# Side-chain substitutions in a minibinder against a RusA family endodeoxyribonuclease

The target is a RusA family crossover junction endodeoxyribonuclease from Novosphingobium umbonatum, with the sequence: MATTSKMKPQPAQPKVATTLTGTMTSKHEITFFLPFAPIPSPRPQARVIGKFASFYMPKAYMDWKRAVADYVYQQVQHTPSELLEAPVEVTAEYIVTPPKTTKLSFPKPDLDNYEKSLLDALSMATTIWKDDTQVHQMLSSKRWAAEGEETGMSVRLIFGR

The 63-residue starting binder is: NPAKPDVIFEFEFKFSLGGKPYISLASVKIPESDPDRESKAQKEFDKAMADIQKIIDDYNANQ

Structure prediction before any mutation:
């Protein structure tokens, strides 16, 4: 059990009685690690079939997404039914294997493409939330894995208000 | 690494010292699997409230 506390002055309020009052609220938090090399969401590819355009994603990406979703379904505790439609805050860290030679101090793929692929895989699992439109806040970072560090995605979800 | 579901209990206390208003914020994180999570959170809440009451009492005693 972890506890934190702070005390700070409140702005003055008219007609405030000098009484001690307290309230308690709660949020559901789940943290987990996805041991899959992060893959940025690729651009969809277009193909013409008859007179209609058809869009598809590369096979490697779809295989990755399915593997991550299966892992989430099997290894990550399912969100309680009363929270499946709750607002969600996501914090994620994308830990990427550095290329053998690079001058960059950070992974080159755009951060928002890592965000898209994570949300896509979590949605496919069907056990985390009903729809990723429930995600109203996202804080992401990407970095190189340190020597010996496991690559993957560190995820923290907070449900409710 | 399996998921680690927790409940975060957030406490907000409003009080005054010498007529000036204050807010104290605290939180405690308890595993969802703990069947005593609500009673443990209540115990921590009551303790924090008592600690603030002591601050108020100590302030008033210095008059």
């Amino acid at each position: 059990m972890a506890t934190t506390s702070k005390m700070k002055p409140q702005p003055a309020q008219p007609k405030v009685a000098t009484t001690l009052t307290g309230t308690m609220t709660s949020k559901h938090e789940i943290t987990f690690f996805l041991p899959f090399a992060p893959i940025p969401s690729p651009r969809p590819q277009a193909r013409v079939i008859g007179k209609f355009a058809s869009f598809y994603m590369p096979k490697a990406y779809m295989d990755w997404k399915r593997a991550v979703a299966d892992y989430v379904y099997q290894q990550v505790q399912h969100t309680p039914s009363e929270l499946l439609e709750a607002p969600v805050e996501v914090t994620a860290e994308y830990i990427v294997t550095p290329p053998k030679t690079t001058k960059l101090s950070f992974p080159k793929p755009d951060l928002d493409n890592y965000e898209k692929s994570l949300l896509d895989a979590l949605s496919m699992a069907t056990t985390i939330w009903k729809d990723d439109t429930q995600v109203h806040q996202m804080l992401s970072s990407k970095r190189w894995a340190a020597e010996g560090e496991e690559t993957g995605m560190s995820v923290r979800l907070i449900f409710g208000r | 690494n399996p998921a680690k579901p927790d409940v975060i209990f957030e406490f907000e206390f409003k009080f005054s010292l010498g007529g000036k208003p204050y807010i104290s914020l605290a939180s405690v994180k308890i595993p969802e699997s703990d069947p005593d999570r609500e009673s443990k959170a209540q115990k921590e809440f009551d303790k924090a409230m008592a600690d603030i009451q002591k601050i108020i009492d100590d302030y008033n005693a210095n008059q």

The binder's first strand pairs with a target strand through backbone hydrogen bonds running from target T21 to T31. Its second strand follows the target's N-terminal segment, and its helix covers target L20 to M24.

All structures here are predicted, and every outcome comes from comparing modelled interfaces, with nothing measured. Each variant is compared with the parent sequence, meaning the best design so far.

## 1. L to E at position 25

In silico, this variant is on a par with the parent sequence, so it is not kept. Binder L25, in the second strand, makes a backbone hydrogen bond with target K6, whereas E25 has no stable contact. That link to the target's N-terminal segment appears dispensable.

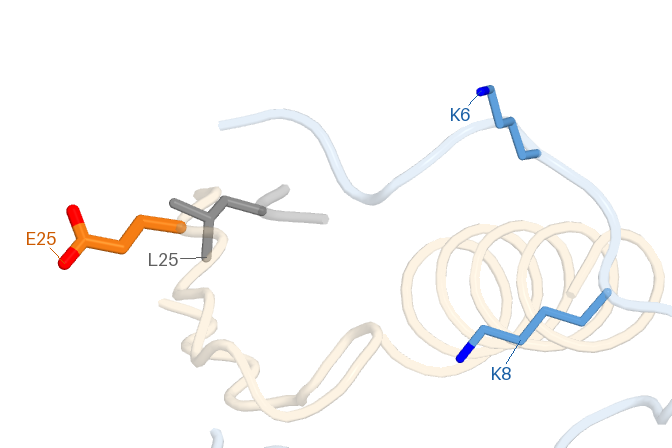
L to E at position 25 near target K6 and K8, with the old side chain gray, the new one orange and target residues blue. Each close-up shows one of several predicted models, with close polar atoms joined by dashes; the discussion ignores those that don't recur across predictions.

## 2. P to D at position 5, F to M at position 9

The pair underperforms by a wide margin in silico and is dropped. In the parent's first strand, P5 rests against target Q77 and F9 against target M24 and S26. The variant cannot be placed reliably on the target. Losing either proline's rigidity or the aromatic surface could be responsible.

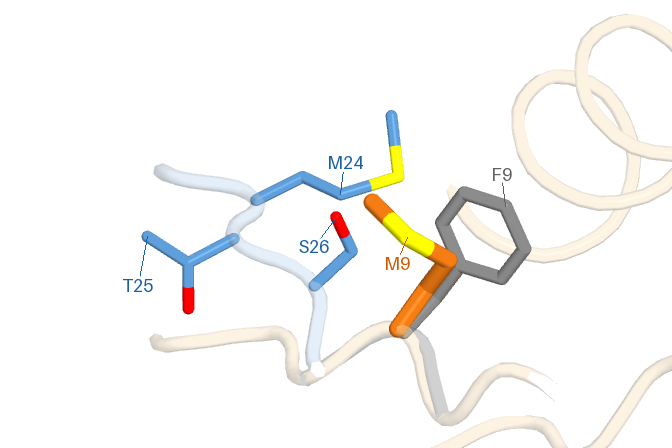
F to M at position 9, laid onto the earlier design's pose, with target M24, T25 and S26.

## 3. L to Q at position 25, K to L at position 29

This variant also underperforms heavily in silico, and the parent stays. Binder L25 pairs with the backbone of target K6, while binder K29 pairs with target A2 and forms a salt bridge with target E29. No trustworthy binding arrangement emerges for the variant. Since position 25 tolerates glutamate, suspicion falls on the lost lysine charge, though neither substitution is tested alone.

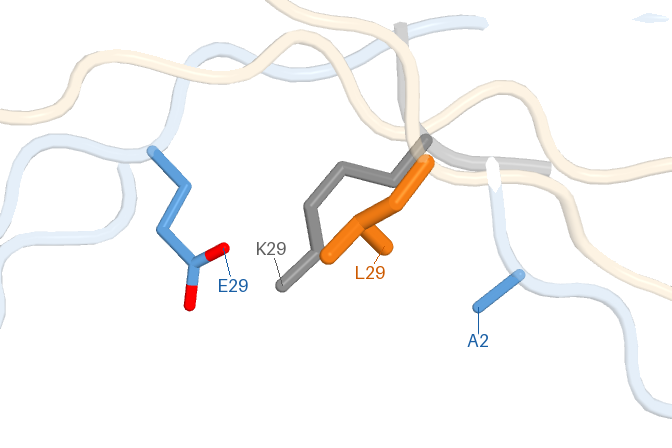
K to L at position 29, with target A2 and E29.

## 4. K to E at position 4

Here the variant strongly outperforms the parent sequence in silico and replaces it. Binder K4, at the start of the first strand, has a backbone hydrogen bond with target T31, yet E4 has no persistent contact. The gains are next door: binder N1 and A3 form hydrogen bonds with Q75 in a target helix, and binder P5 settles against target I30. The charge reversal may help by repositioning the binder's N-terminus.

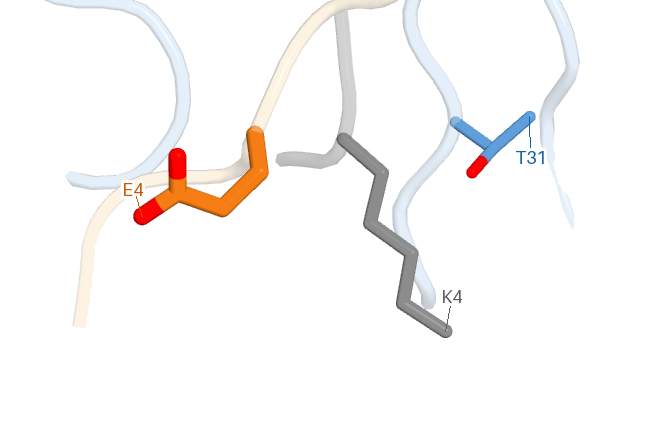
K to E at position 4, with target T31.

## 5. P to T at position 2, Q to A at position 53

Compared with the new parent, this pair underperforms badly in silico and is discarded. Binder P2 grazes target Q74 and Q75, and T2 grazes only Q75. In the binder's helix, Q53 lies against target L20, which the shorter A53 hardly reaches. The hydrogen bonds from binder N1 and A3 to target Q75 also disappear. A looser N-terminus and thinner cover over L20 are both plausible causes.

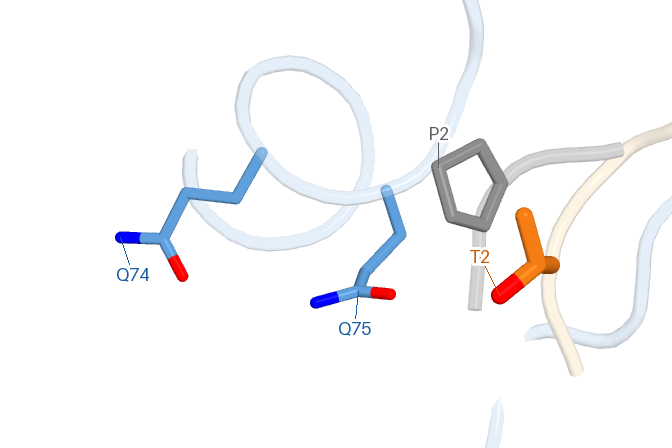
P to T at position 2, with target Q74 and Q75.

## 6. F to Y at position 9

The variant ties with the parent sequence in silico and is not adopted. Binder Y9 lies against target M24 and S26 just as F9 does, so the added hydroxyl seems to be accommodated. Contacts with target M7 and Q10 are lost elsewhere, at no evident net cost.

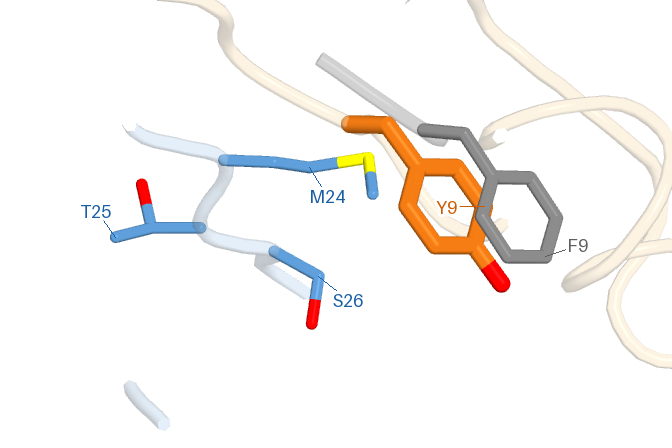
F to Y at position 9, with target M24, T25 and S26.

## 7. F to Y at position 9, S to T at position 16

In silico the result is essentially unchanged, and the parent stays. Binder Y9 again keeps the contacts of F9. Binder S16 has no lasting contact, while T16 hydrogen-bonds to the backbones of target A17 and T19. Threonine suits strands and may help extend the pairing, but with the target M7 and Q10 contacts lost again, there is no net gain.

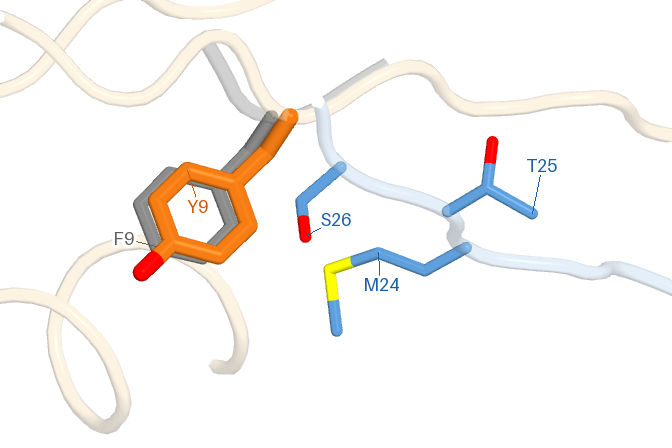
F to Y at position 9 in the double variant, with target M24, T25 and S26.

## 8. D to P at position 6

This substitution underperforms severely in silico and is rejected. Binder D6 sits close to the like charge of target E29, but it also makes a backbone hydrogen bond with that residue. P6 only brushes target K27 and H28, and the binder's N-terminus loses its hold on target I30 and Q75. Proline has no backbone NH and fits poorly in a paired strand, which probably outweighs both the relief of repulsion and a new salt bridge between binder R37 and target E82.

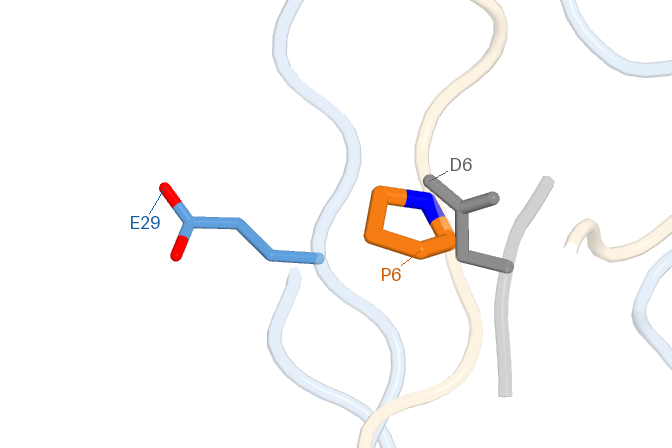
D to P at position 6, with target E29.

## 9. P to T at position 2, I to E at position 8

The variant underperforms sharply in silico, leaving the parent in place. Binder P2 lightly touches target Q74 and Q75, while I8 pairs with the backbone of target K27 and leans on target E29. The variant has no dependable pose. Glutamate at position 8 could repel target E29, but T2 also appears in the much weaker variant 5, so the blame cannot be assigned.

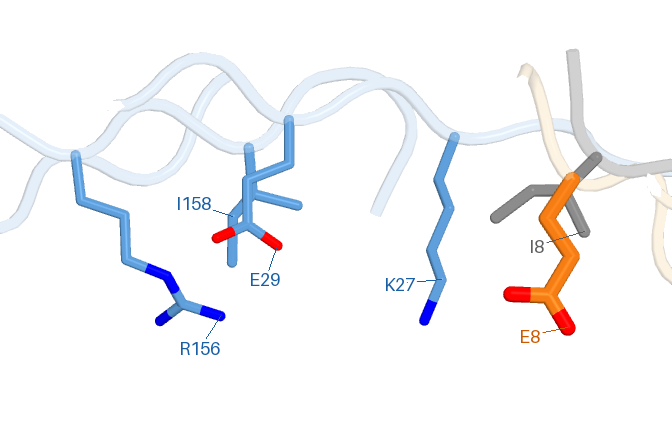
I to E at position 8, with target K27, E29, R156 and I158.

## 10. F to H at position 13, F to I at position 15

Together these underperform the parent sequence in silico and are not kept. Binder H13 still contacts target L20 and G22, as F13 does, but is more polar. Binder F15 contacts target M7 and L20, whereas I15 only skims T19 and L20. Poorer hydrophobic cover of L20 is a likely reason, despite a new backbone bond between binder S16 and target T19.

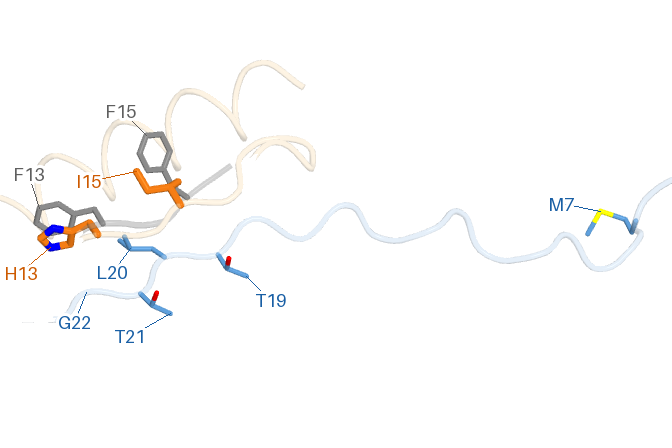
F to H at position 13 and F to I at position 15, with target M7 and T19 to G22.

## 11. L to V at position 17, I to Q at position 23

This variant roughly matches the parent in silico and is set aside. Binder L17 just reaches target M7, and binder I23 pairs with the backbone of target K8 and touches Q10. Neither V17 nor Q23 holds a contact. As in variant 1, the target's N-terminal segment seems to contribute little.

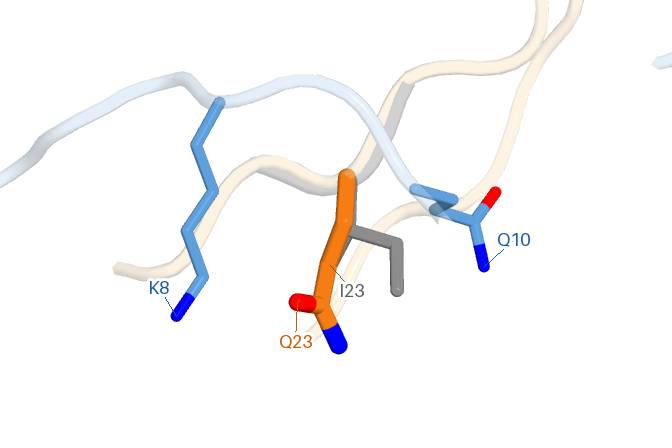
I to Q at position 23, with target K8 and Q10.

## 12. M to L at position 49

No appreciable difference appears in silico, so M49 stays. From the binder's helix, both methionine and leucine rest on target L20. Either hydrophobic side chain of this size seems adequate.

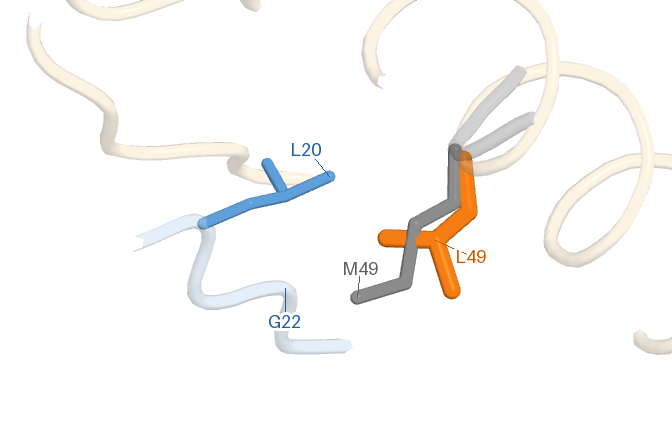
M to L at position 49, with target L20 and G22.

## 13. K to I at position 14, F to H at position 15

The pair underperforms in silico and is dropped. Binder I14 keeps the backbone bond that K14 makes with target T21. Binder H15 retains the contact of F15 with target L20 but not with M7. Histidine is probably a poorer partner for leucine, and variant 10 also declines with F15 replaced, though both carry a second substitution.

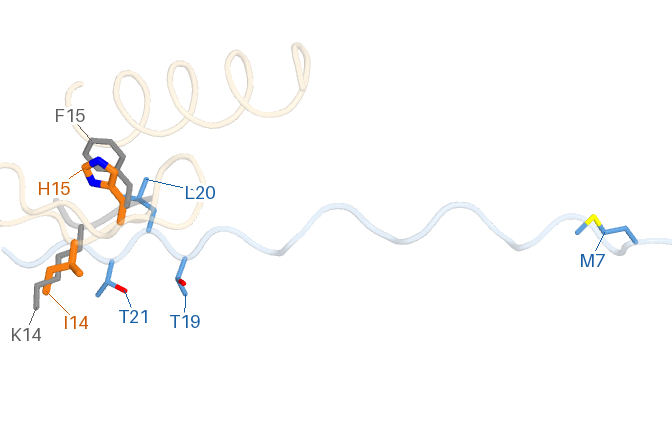
K to I at position 14 and F to H at position 15, with target M7, T19, L20 and T21.

## 14. P to K at position 5, F to Y at position 9

This combination outperforms the parent sequence in silico, and both substitutions are carried forward. Binder K5 keeps the contact of P5 with target I30 and adds a hydrogen bond to the backbone of target H78. Binder Y9 still lies on target M24 and S26. Nearby, binder E4 gains a backbone bond with target T31, N1 lets go of target Q75, and A3 leaves target I30 while bonding differently to Q75.

Because Y9 alone is neutral in variant 6, the gain probably comes from K5. Lysine can lay its aliphatic stem on I30 and still reach a backbone carbonyl.

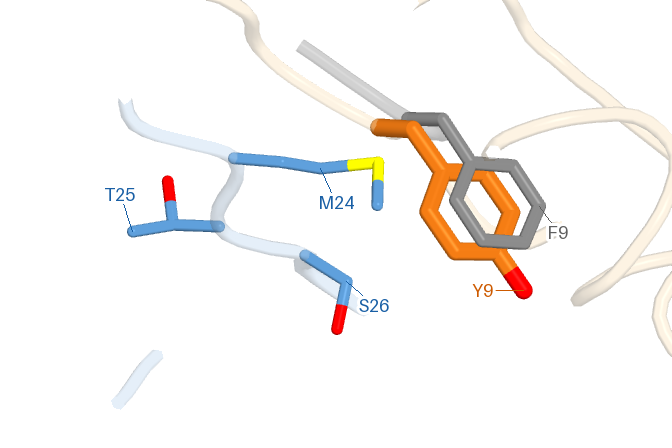
F to Y at position 9 in the variant carrying K5, with target M24, T25 and S26.

## 15. I to N at position 8

Against the updated parent, this variant underperforms in silico and is not retained. Binder N8 preserves the backbone bond with target K27 but loses the packing of I8 against target E29. Binder E10 also stops packing against target K27. Isoleucine likely wins because its branched, nonpolar side chain favors a strand and covers the stem of a long charged neighbor.

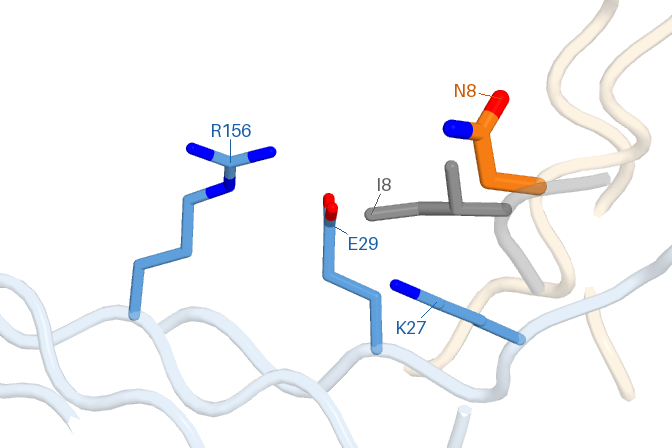
I to N at position 8, with target K27, E29 and R156.

## 16. A to I at position 3, Q to N at position 42

The variant comes out level in silico, and the parent is kept. Binder A3 touches target F32 and Q75 and makes a backbone hydrogen bond to Q75. Binder I3 adds contact with target I30 but lacks that bond, possibly an even trade. In the binder's helix, Q42 and N42 both make only glancing contact with target M24.

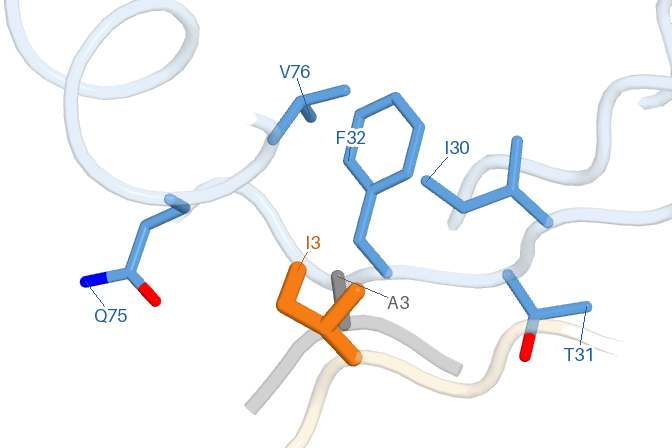
A to I at position 3, with target I30, T31, F32, Q75 and V76.

## 17. A to Y at position 3, F to L at position 45

This pair greatly underperforms in silico and is discarded. Binder Y3 keeps the contacts of A3 with target F32 and Q75 and extends to V76 and Q77, but loses the hydrogen bond. Binder F45 spans target G22, T23 and M24, while L45 scarcely meets M24. Glycine leaves room that a broad ring can fill, so losing F45 is a plausible cause, although the bulk of Y3 may also matter.

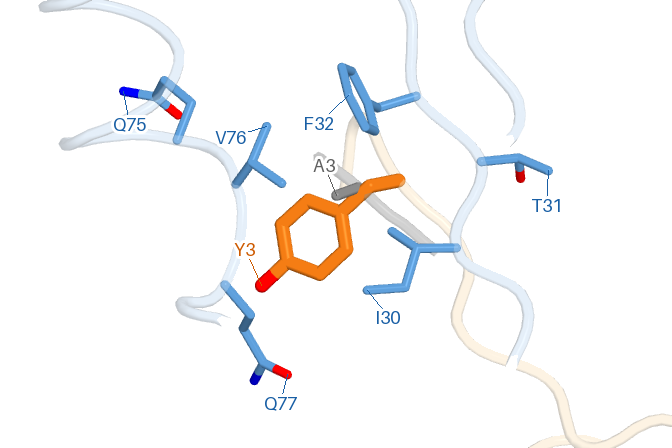
A to Y at position 3, with target I30, T31, F32, Q75, V76 and Q77.

## The best design and what this target wants

The best design is variant 14, which carries K to E at position 4, P to K at position 5 and F to Y at position 9. It far outperforms the starting binder in silico, with a confidently predicted interface: NPAEKDVIYEFEFKFSLGGKPYISLASVKIPESDPDRESKAQKEFDKAMADIQKIIDDYNANQ

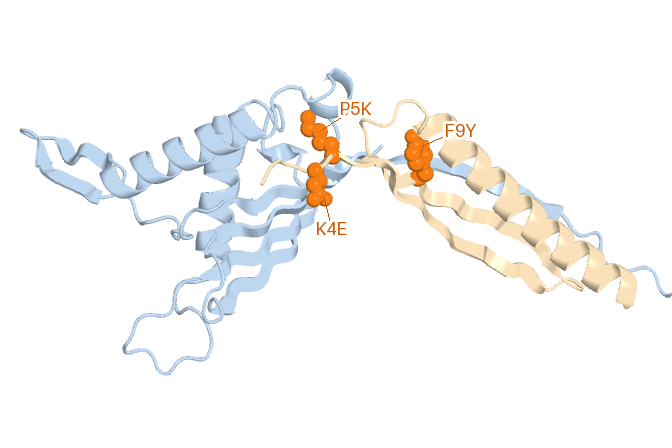
The final complex, with the target pale blue, the binder pale orange and side chains that differ from the start as orange spheres.

The predictions favor continuous strand pairing, with the even-numbered binder positions from 4 to 14 bonded to the target backbone from T31 to T21. At the N-terminal end, they favor glutamate at 4 and lysine at 5, where it reaches target I30 and H78. Alanine at 3 fits against target F32 and Q75, and isoleucine is tolerated. Isoleucine suits position 8, while binder E10 and K29 supply opposite charges for target K27 and E29.

The modelled hydrophobic contacts center on target L20, G22 and M24. These are covered by aromatic residues at binder positions 9, 11, 13, 15 and 45, together with binder M49, I52, Q53 and I56. Phenylalanine or tyrosine serves at 9, and methionine or leucine at 49. The second strand's contacts with the target's N-terminal segment look expendable.

The clearest things to avoid in these predictions are proline at 6 and asparagine at 8. Replacing binder P2, F13, F15, K29 or F45 also looks risky, though that evidence comes only from paired substitutions.